Design review: a minibinder against a bacterial GNAT-family N-acetyltransferase

The target is a GNAT family N-acetyltransferase from Bacteria, possibly one domain of a longer protein; enzymes of this family move an acetyl group from acetyl-CoA onto an amine.

Target sequence: MEVTFEKATLNDLVAIKEIYDYYITETTATFHTHPISFEELREVIPFYDKRYPSFLVKVEDKTAGYCYLSSFKKRQAYDRTAEATVYLKPEFCGQGIGFKTVTFLEEVAKKKNIKVLVGVITGTNENSIALFAKCGFEKCAHYKQVGQKFDELLDVVAYQKILE

Starting binder, 90 residues: SEFDKDEKIVLKHINELSKIVDELAKIKSKEKMIILWFQLLKFNLSLLKEVYNTDERSDEKIEILFQIVKEIRQIIEKFRELVEEDRKAN

Predicted complex (target, then binder):
Amino acid sequence: MEVTFEKATLNDLVAIKEIYDYYITETTATFHTHPISFEELREVIPFYDKRYPSFLVKVEDKTAGYCYLSSFKKRQAYDRTAEATVYLKPEFCGQGIGFKTVTFLEEVAKKKNIKVLVGVITGTNENSIALFAKCGFEKCAHYKQVGQKFDELLDVVAYQKILE
Amino acid sequence: SEFDKDEKIVLKHINELSKIVDELAKIKSKEKMIILWFQLLKFNLSLLKEVYNTDERSDEKIEILFQIVKEIRQIIEKFRELVEEDRKAN
Repeated sequence: MEVTFEKATLNDLVAIKEIYDYYITETTATFHTHPISFEELREVIPFYDKRYPSFLVKVEDKTAGYCYLSSFKKRQAYDRTAEATVYLKPEFCGQGIGFKTVTFLEEVAKKKNIKVLVGVITGTNENSIALFAKCGFEKCAHYKQVGQKFDELLDVVAYQKILE
Repeated sequence: SEFDKDEKIVLKHINELSKIVDELAKIKSKEKMIILWFQLLKFNLSLLKEVYNTDERSDEKIEILFQIVKEIRQIIEKFRELVEEDRKAN
């Protein structure tokens, strides 16, 4: 099974919106609570940013998901740190694709001279937590009850990997 | 300047693409993918205009503008394909 990563373009936003809308409506993996507009999606995923690229995750020419780097915080002292985000279509989960995708983002980050990656994860998202832990990320924060979705109070955890 | 020449070229594209989008807006369909791709088309045209109207005067701005123009043209091609496929199916 060959997994490849293609630089995402604005043409890809329909596919990305469909994937993200599934997670919005069916899960707590994202704290967006209504289907996302293209305008809102642009605010979440950096396009045309040399430091924070976005990619489609492809499996044998099929779009399996998307991934991207984003800024951790606005102030310049944070520029050494990026957030890594991965979303896979449900039918592509549990097949080692997430591990390959996070590993790919680590290599992209190293090429951009980024020194720390952070994964920000809903506290009940056991699969995503296990994925980042398997990639060598370590838990570094736990925010209790900071979100609410589907009438549930939700924690947020952060996992980090110091690169080199 | 070279920036001013490129800016005039981009404005010509904006005017041409706006006319194309106005004509494509006359196409009525209930098909989800046709609706979504037209929404994407409108979003990209709006983004092109937004970036064009920033005060920045850089080669990077010009590169981004031409890239968005290219992508809008690709989106138009995809939209027309979807409309033609829907026409044949009905």

The binder uses its second and third helices to cover a site made of two helical stretches and nearby loops on the target. One stretch supplies the target's L10, N11, L13, V14, K17 and E18, the other its F38, E39 and R42, and the loops add T9, F47, Y48 and K50. The surface is therefore mixed: an oily center (L13, V14, F38), a polar N11, charges at the rim (K17, E18, E39, R42, K50) and an exposed aromatic, Y48.

In the starting model, binder residues L36, W37, L40, F43, N44 and L47 on helix 2 lie against the target's helices, and binder E50 forms a salt bridge with target R42. On helix 3, binder I64, Q67 and I68 rest on target Y48, while binder E71 hydrogen-bonds to Y48 and to the backbone of target L10. Both the structures and the effects described here are computed, judged at the modelled interface, and none has been measured.

The first variant carried E60D and I64T, both on the binder's helix 3. Computed binding was essentially unchanged, so the starting design remained the best design so far. E60 had rested against target K50, and D60 formed a salt bridge with it. T64 still touched target Y48, as I64 had, though with a smaller and more polar side chain. One possible reading is that a gain at K50 offset a loss at Y48, but the two mutations were not separated.

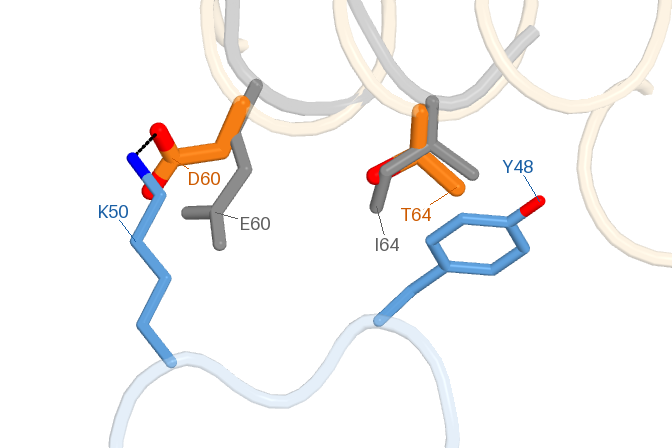
E60D and I64T near target residues Y48 and K50, with the old side chains in gray, the new ones in orange and the target's in blue. Here and below, any dashes link polar atoms that lie close in one sampled model; the discussion ignores those that don't recur across predictions.

The next variant combined L36F and L47T on helix 2. It was predicted to diminish binding greatly and was dropped. Before the change, L36 covered target V14 and K17, and L47 covered target L10 and R42. The model of the variant was too uncertain to show what replaced those contacts. Threonine is smaller and more polar than leucine, which may suit L10 poorly, but the share of each mutation is unknown.

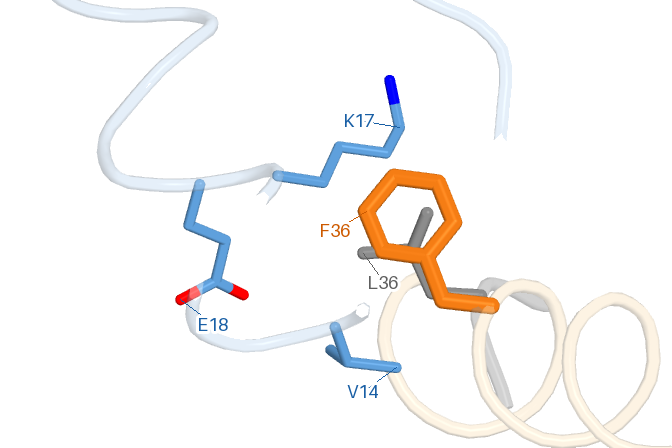
L36F beside target residues V14, K17 and E18.

Q39N, E50K and I75L were then tried together. Computed binding went down plainly, and the best design so far stayed in place. N39 had only a faint contact with target F38, where Q39 had packed. K50 lost the salt bridge that E50 made with target R42, as expected when a positive charge replaces a negative one opposite an arginine. L75 touched target N11 only weakly, and the hydrogen bond from binder Q74 to N11 disappeared as well. The three effects cannot be ranked.

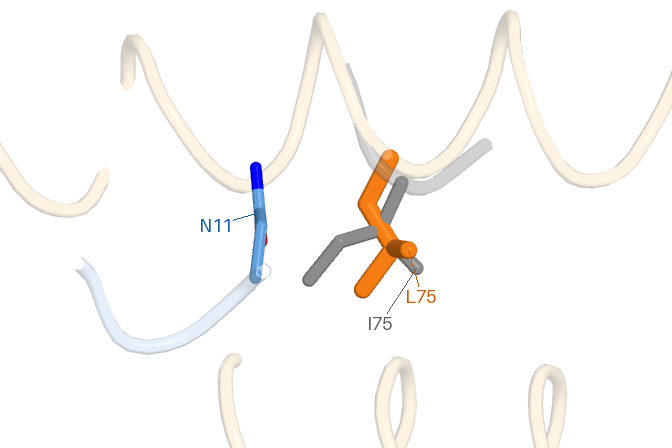
I75L beside target residue N11.

The following variant paired W37L with E71T. Computed binding fell a long way, and neither mutation was kept. W37 had packed on target V14. E71 had touched target T9 and L10, with hydrogen bonds to Y48 and to the backbone of L10. No trustworthy model of the variant was available, so its new contacts are unknown. Threonine lacks glutamate's charge and reach, a likely handicap at position 71, though the loss of the tryptophan may matter as much.

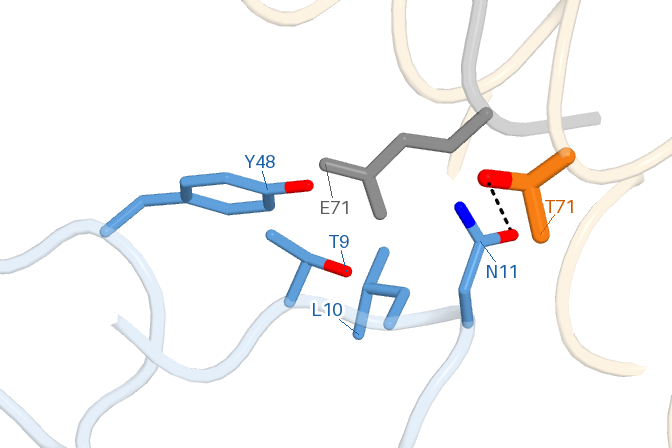
E71T among target residues T9, L10, N11 and Y48.

S18Q, L47Y and I75A came next, one on each helix of the binder. This variant was predicted to boost binding greatly, and it became the best design so far. Y47 kept the contacts of L47 with target L10 and R42 and added one with Y48, which fits the broad, aromatic side chain of tyrosine. A75 made only slight contact with target N11, where I75 had packed, while W37 and N44 of the binder both gained contacts with N11. Position 18 touched nothing on the target before or after. Credit stays shared among the three mutations.

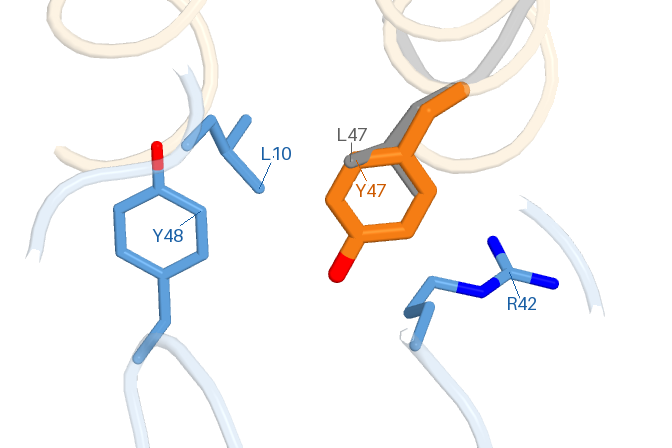
L47Y beside target residues L10, R42 and Y48.

On that new background, L36N, Y47H and E50F were combined. Computed binding dropped sharply, and the variant was set aside. N36 gave up the contacts of L36 with target V14, K17 and E18, keeping only a faint one with F38. H47 held on to R42 but lost L10 and Y48. F50 could not replace the salt bridge to R42, since phenylalanine carries no charge. With three contact positions weakened at once, the drop cannot be assigned to one of them.

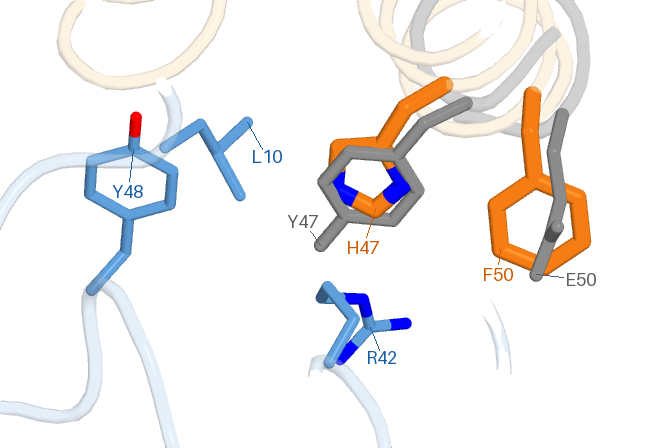
Y47H and E50F near target residues L10, R42 and Y48.

Q39E and N44M were the next pair, both on helix 2. Computed binding went up plainly, and this variant became the best design so far. E39 of the binder stayed against target F38, as Q39 had. M44 still packed on target L10 but lost the hydrogen bond that N44 had made to N11. A more oily side chain against a leucine may account for part of the gain. Binder E71 also shifted, regaining its hydrogen bonds to Y48 and to the backbone of L10 while giving up those to T9 and N11. The two mutations were not tested apart.

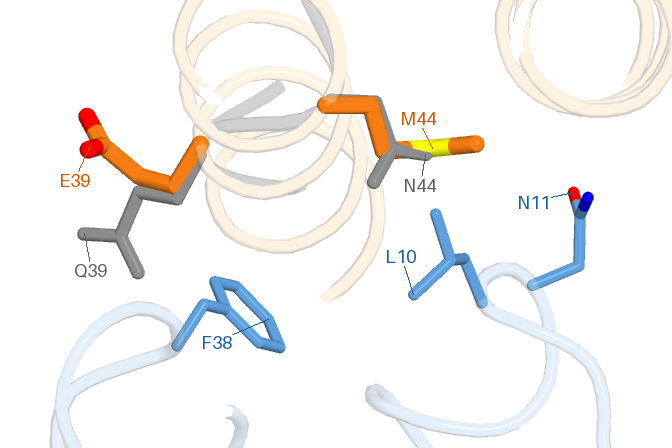
N44M and Q39E near target residues L10, N11 and F38.

L36F, Y47R and E71Y were then introduced together. Computed binding fell steeply, and the best design so far was unchanged. At stake were the packing of L36 on target V14, K17 and F38, that of Y47 on L10, R42 and Y48, and the hydrogen bonds of E71. The variant's model was not reliable enough to show which survived. Y47R does place a positive charge near target R42, which is likely to be unfavorable.

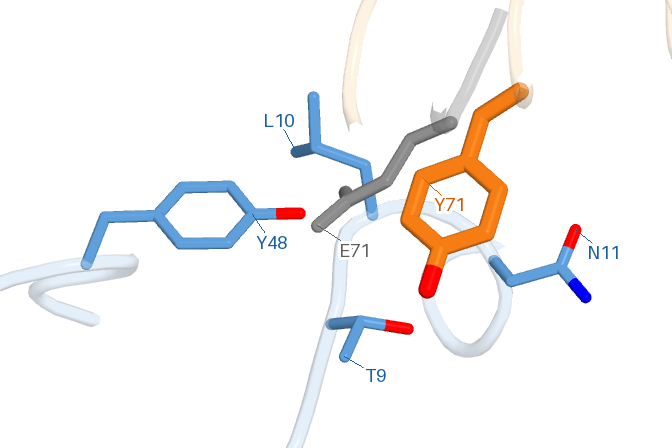
E71Y among target residues T9, L10, N11 and Y48.

L40V and E71P followed. This pair was predicted to diminish binding greatly and was not carried forward. V40 kept target L13, V14 and F38 but no longer reached N11, in keeping with its shorter side chain. P71 had only weak contacts with target L10, N11 and Y48 and none of E71's hydrogen bonds. The damage looks greater at position 71, yet the contacts alone cannot prove that it drove the result.

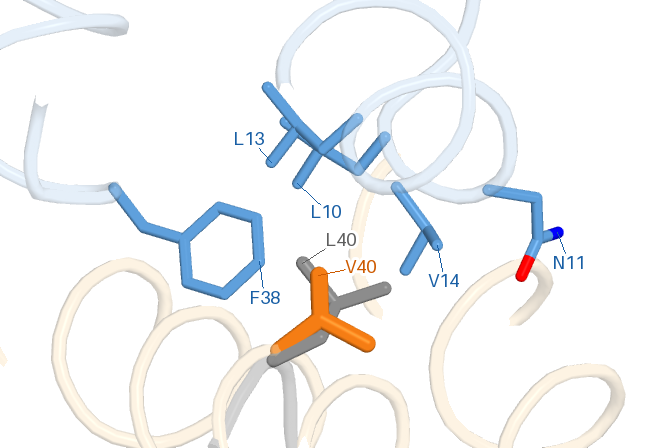
L40V among target residues L10, N11, L13, V14 and F38.

Another variant joined L36Y, F43N and E71D. Computed binding went down by a large margin, and the mutations were discarded. Y36 still packed on target V14 and K17 but lost F38. N43 kept F38 and gained a hydrogen bond to R42, while losing the contacts of F43 with L13 and E39. D71 kept the hydrogen bond to Y48 but not the one to the backbone of L10, perhaps because aspartate is one carbon shorter than glutamate. A new salt bridge between binder E63 and target K50 did not make up for these losses.

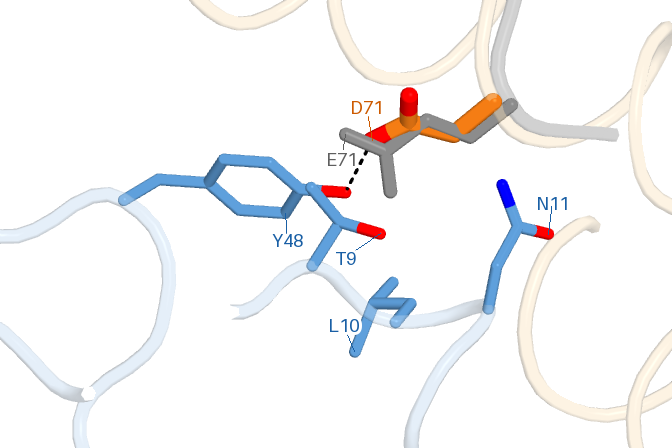
E71D among target residues T9, L10, N11 and Y48.

M33F, E39D and E71V were tested next. Computed binding was far lower, and the best design so far stood. M33 had made only slight contact with target V14 and E18, and binder E39 had packed on F38. Valine at 71 cannot supply the side-chain hydrogen bonds that glutamate gave to Y48 and the backbone of L10. That is a plausible cause, but the predicted pose was too unsure to confirm it or to judge the other two mutations.

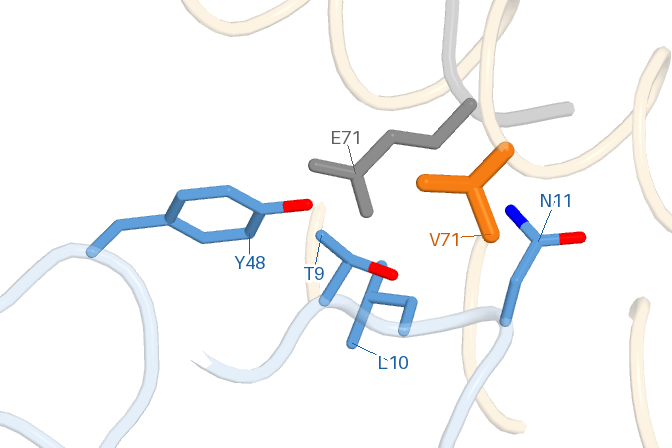
E71V laid onto the earlier design's pose, with target residues T9, L10, N11 and Y48.

L40Y and A75S were paired in the variant after that. It was predicted to diminish binding greatly and was rejected. On paper Y40 looked well connected: it packed on target L10, L13, V14 and F38 and hydrogen-bonded to N11 and to the backbone of L10. S75 lost the backbone hydrogen bond that A75 had made to N11, and W37 also lost its contact with N11. The larger side chain may have disturbed its neighbors, but the contacts do not fully explain so large a drop.

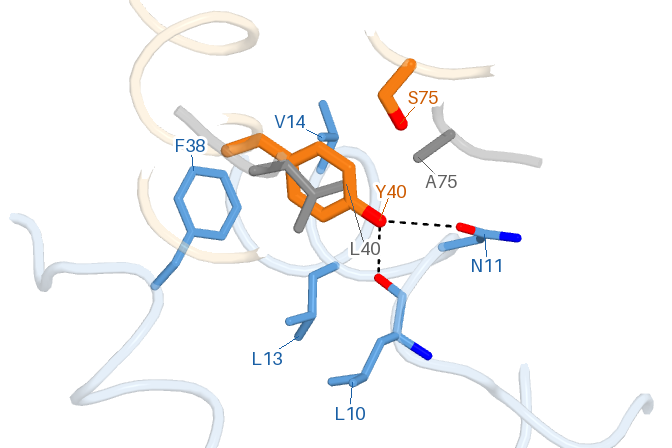
L40Y and A75S near target residues L10, N11, L13, V14 and F38.

L36F returned, this time with E71G. Computed binding again fell far, and nothing was kept. F36 still packed on target V14 and K17 but not on F38. G71 retained only its backbone hydrogen bond to N11; with no side chain, it could not replace E71's links to T9, Y48 and the backbone of L10. That loss is the more obvious of the two, though the mutations were made together.

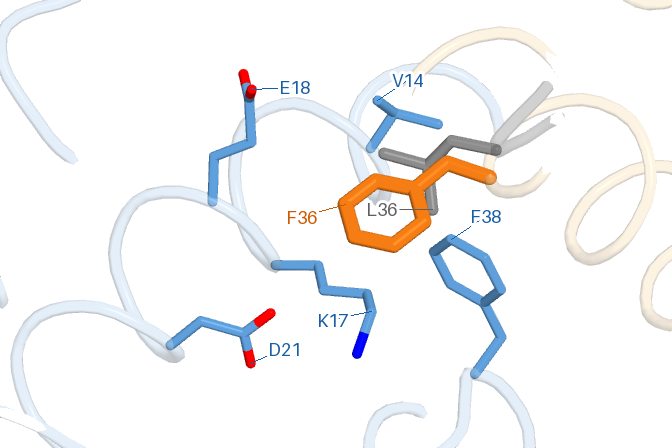
L36F near target residues V14, K17, E18, D21 and F38.

Y47H was tried again, now with E60K. Computed binding went down plainly, and the best design so far remained. H47 had only faint contact with target L10 and R42 and none with Y48, where Y47 had packed on all three. K60 moved from a slight contact with target K50 to a slight one with Y48. Placing a lysine near another lysine probably does not help, but the weaker contacts at 47 are the clearer change.

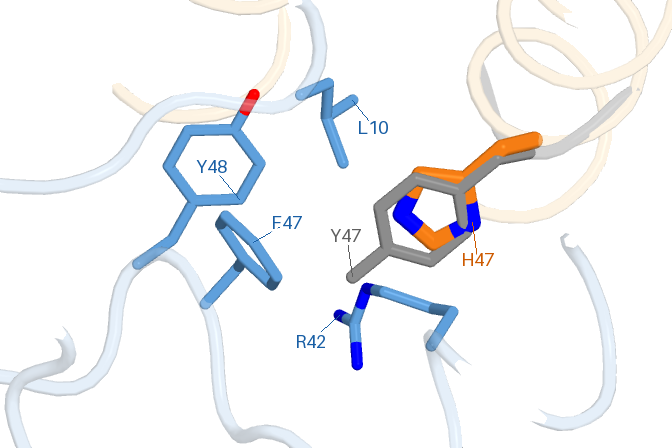
Y47H near target residues L10, R42, F47 and Y48.

L36Q, Y47F and I64Y formed the next variant. Computed binding was plainly reduced, so it was passed over. F47 of the binder kept all of Y47's contacts, with target L10, R42 and Y48. Y64 stayed on Y48 and gained a hydrogen bond to the backbone of the target's F47. Q36, however, touched V14, K17 and F38 only lightly. A polar side chain facing V14 and F38 is the likeliest weakness, although the other two mutations cannot be cleared.

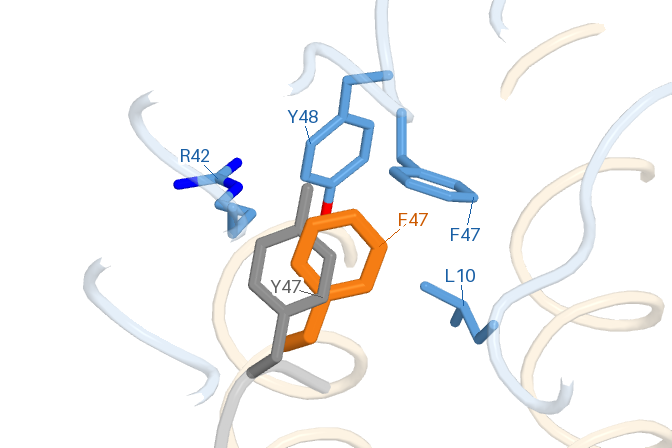
Y47F of the binder near target residues L10, R42, F47 and Y48.

Y47L and A75I restored the starting residues at two positions. Computed binding fell heavily, and the best design so far kept Y47 and A75. L47 held target L10 and R42 but lost Y48. I75 packed on N11, yet W37 lost its own contact there and E71 lost T9. The result suggests that the earlier gain depended on position 47, position 75 or both, without saying which.

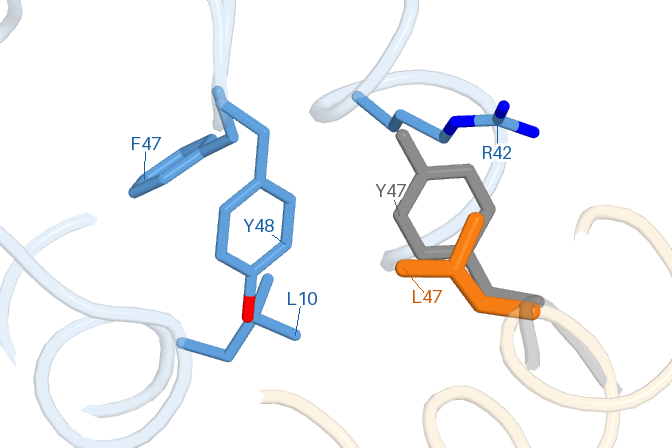
Y47L near target residues L10, R42, F47 and Y48.

W37S and A75Y were then combined. This variant was predicted to diminish binding greatly and was abandoned. S37 had only slight contact with target V14 and none with N11, whereas W37 had packed on both; serine is far too small to cover the same surface. Y75 did pack on N11, and binder E63 formed a salt bridge with K50, but binder E39 lost its contact with F38. The new contacts did not compensate.

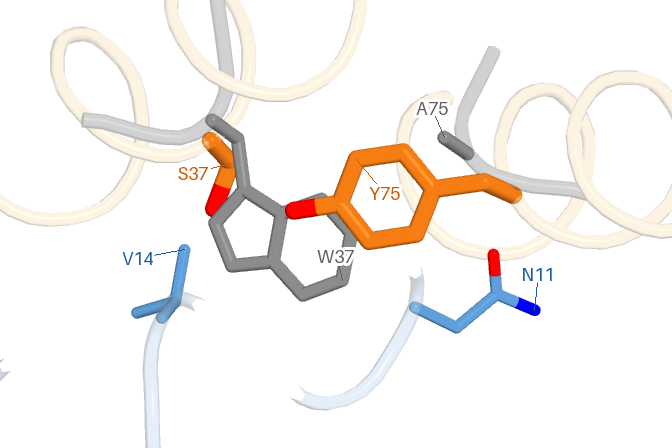
A75Y and W37S near target residues N11 and V14.

The last variant carried L36F and E50W. Computed binding went down plainly, and the best design so far was left as it stood. F36 packed only on target K17, losing V14 and F38. W50 had no lasting contact with the target, so the salt bridge from E50 to R42 was gone. An uncharged side chain cannot replace that pairing, which may explain part of the loss.

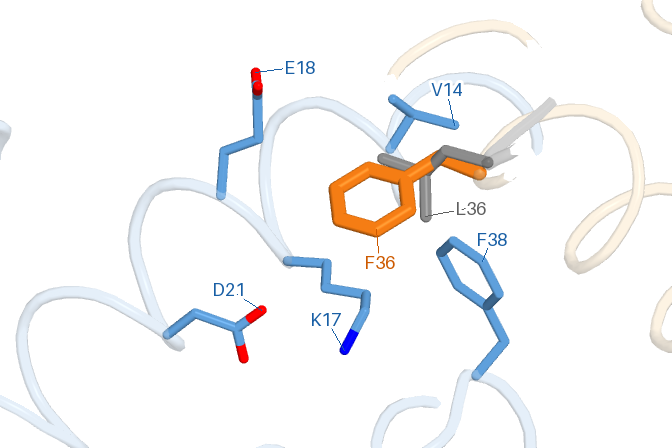
L36F near target residues V14, K17, E18, D21 and F38.

The overall best is therefore the design that carries S18Q, Q39E, N44M, L47Y and I75A, with computed binding far above that of the starting binder.

Final binder: SEFDKDEKIVLKHINELQKIVDELAKIKSKEKMIILWFELLKFMLSYLKEVYNTDERSDEKIEILFQIVKEIRQAIEKFRELVEEDRKAN

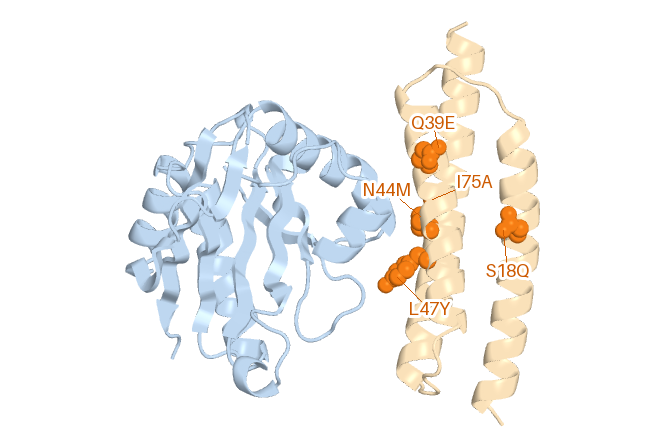
The whole final complex, with the target in pale blue, the binder in pale orange and the side chains that differ from the start as orange spheres.

For this target, the predictions favor an oily ridge on the binder's helix 2 flanked by well-placed acids. Leucine is favored at 36 and 40, tryptophan at 37 and phenylalanine at 43, where they cover target L13, V14, F38 and their neighbors. Every replacement tried at these positions came with a lower prediction, but always alongside other mutations. At 36, asparagine and glutamine weakened the contacts, and phenylalanine brought no gain in any combination.

Position 47 appears to want a broad aromatic side chain that spans L10, R42 and Y48. Tyrosine is the favored choice; phenylalanine kept the same contacts in a variant that lost for reasons not isolated, while histidine and leucine reached less. Methionine at 44 suits L10, and glutamate at 39 can sit against F38, though these two arrived together.

The acids deserve the most care. Glutamate at 71 links to Y48 and the backbone of L10, and all six substitutes, aspartate included, appeared in variants with large predicted losses. Glutamate at 50 pairs with R42, and lysine, phenylalanine and tryptophan all lost that bridge. At 75, small alanine is favored beside N11; serine, isoleucine and tyrosine each accompanied a large loss. Position 64 may be more tolerant, since threonine there, paired with E60D, left the prediction unchanged.

What the predictions advise against is polar side chains facing V14 and F38, loss of the acids at 50 and 71, and trusting a new hydrogen bond or salt bridge to repay lost packing. Because nearly every lesson comes from combined mutations, single changes at 36, 47, 71 and 75 would be the most informative next tests.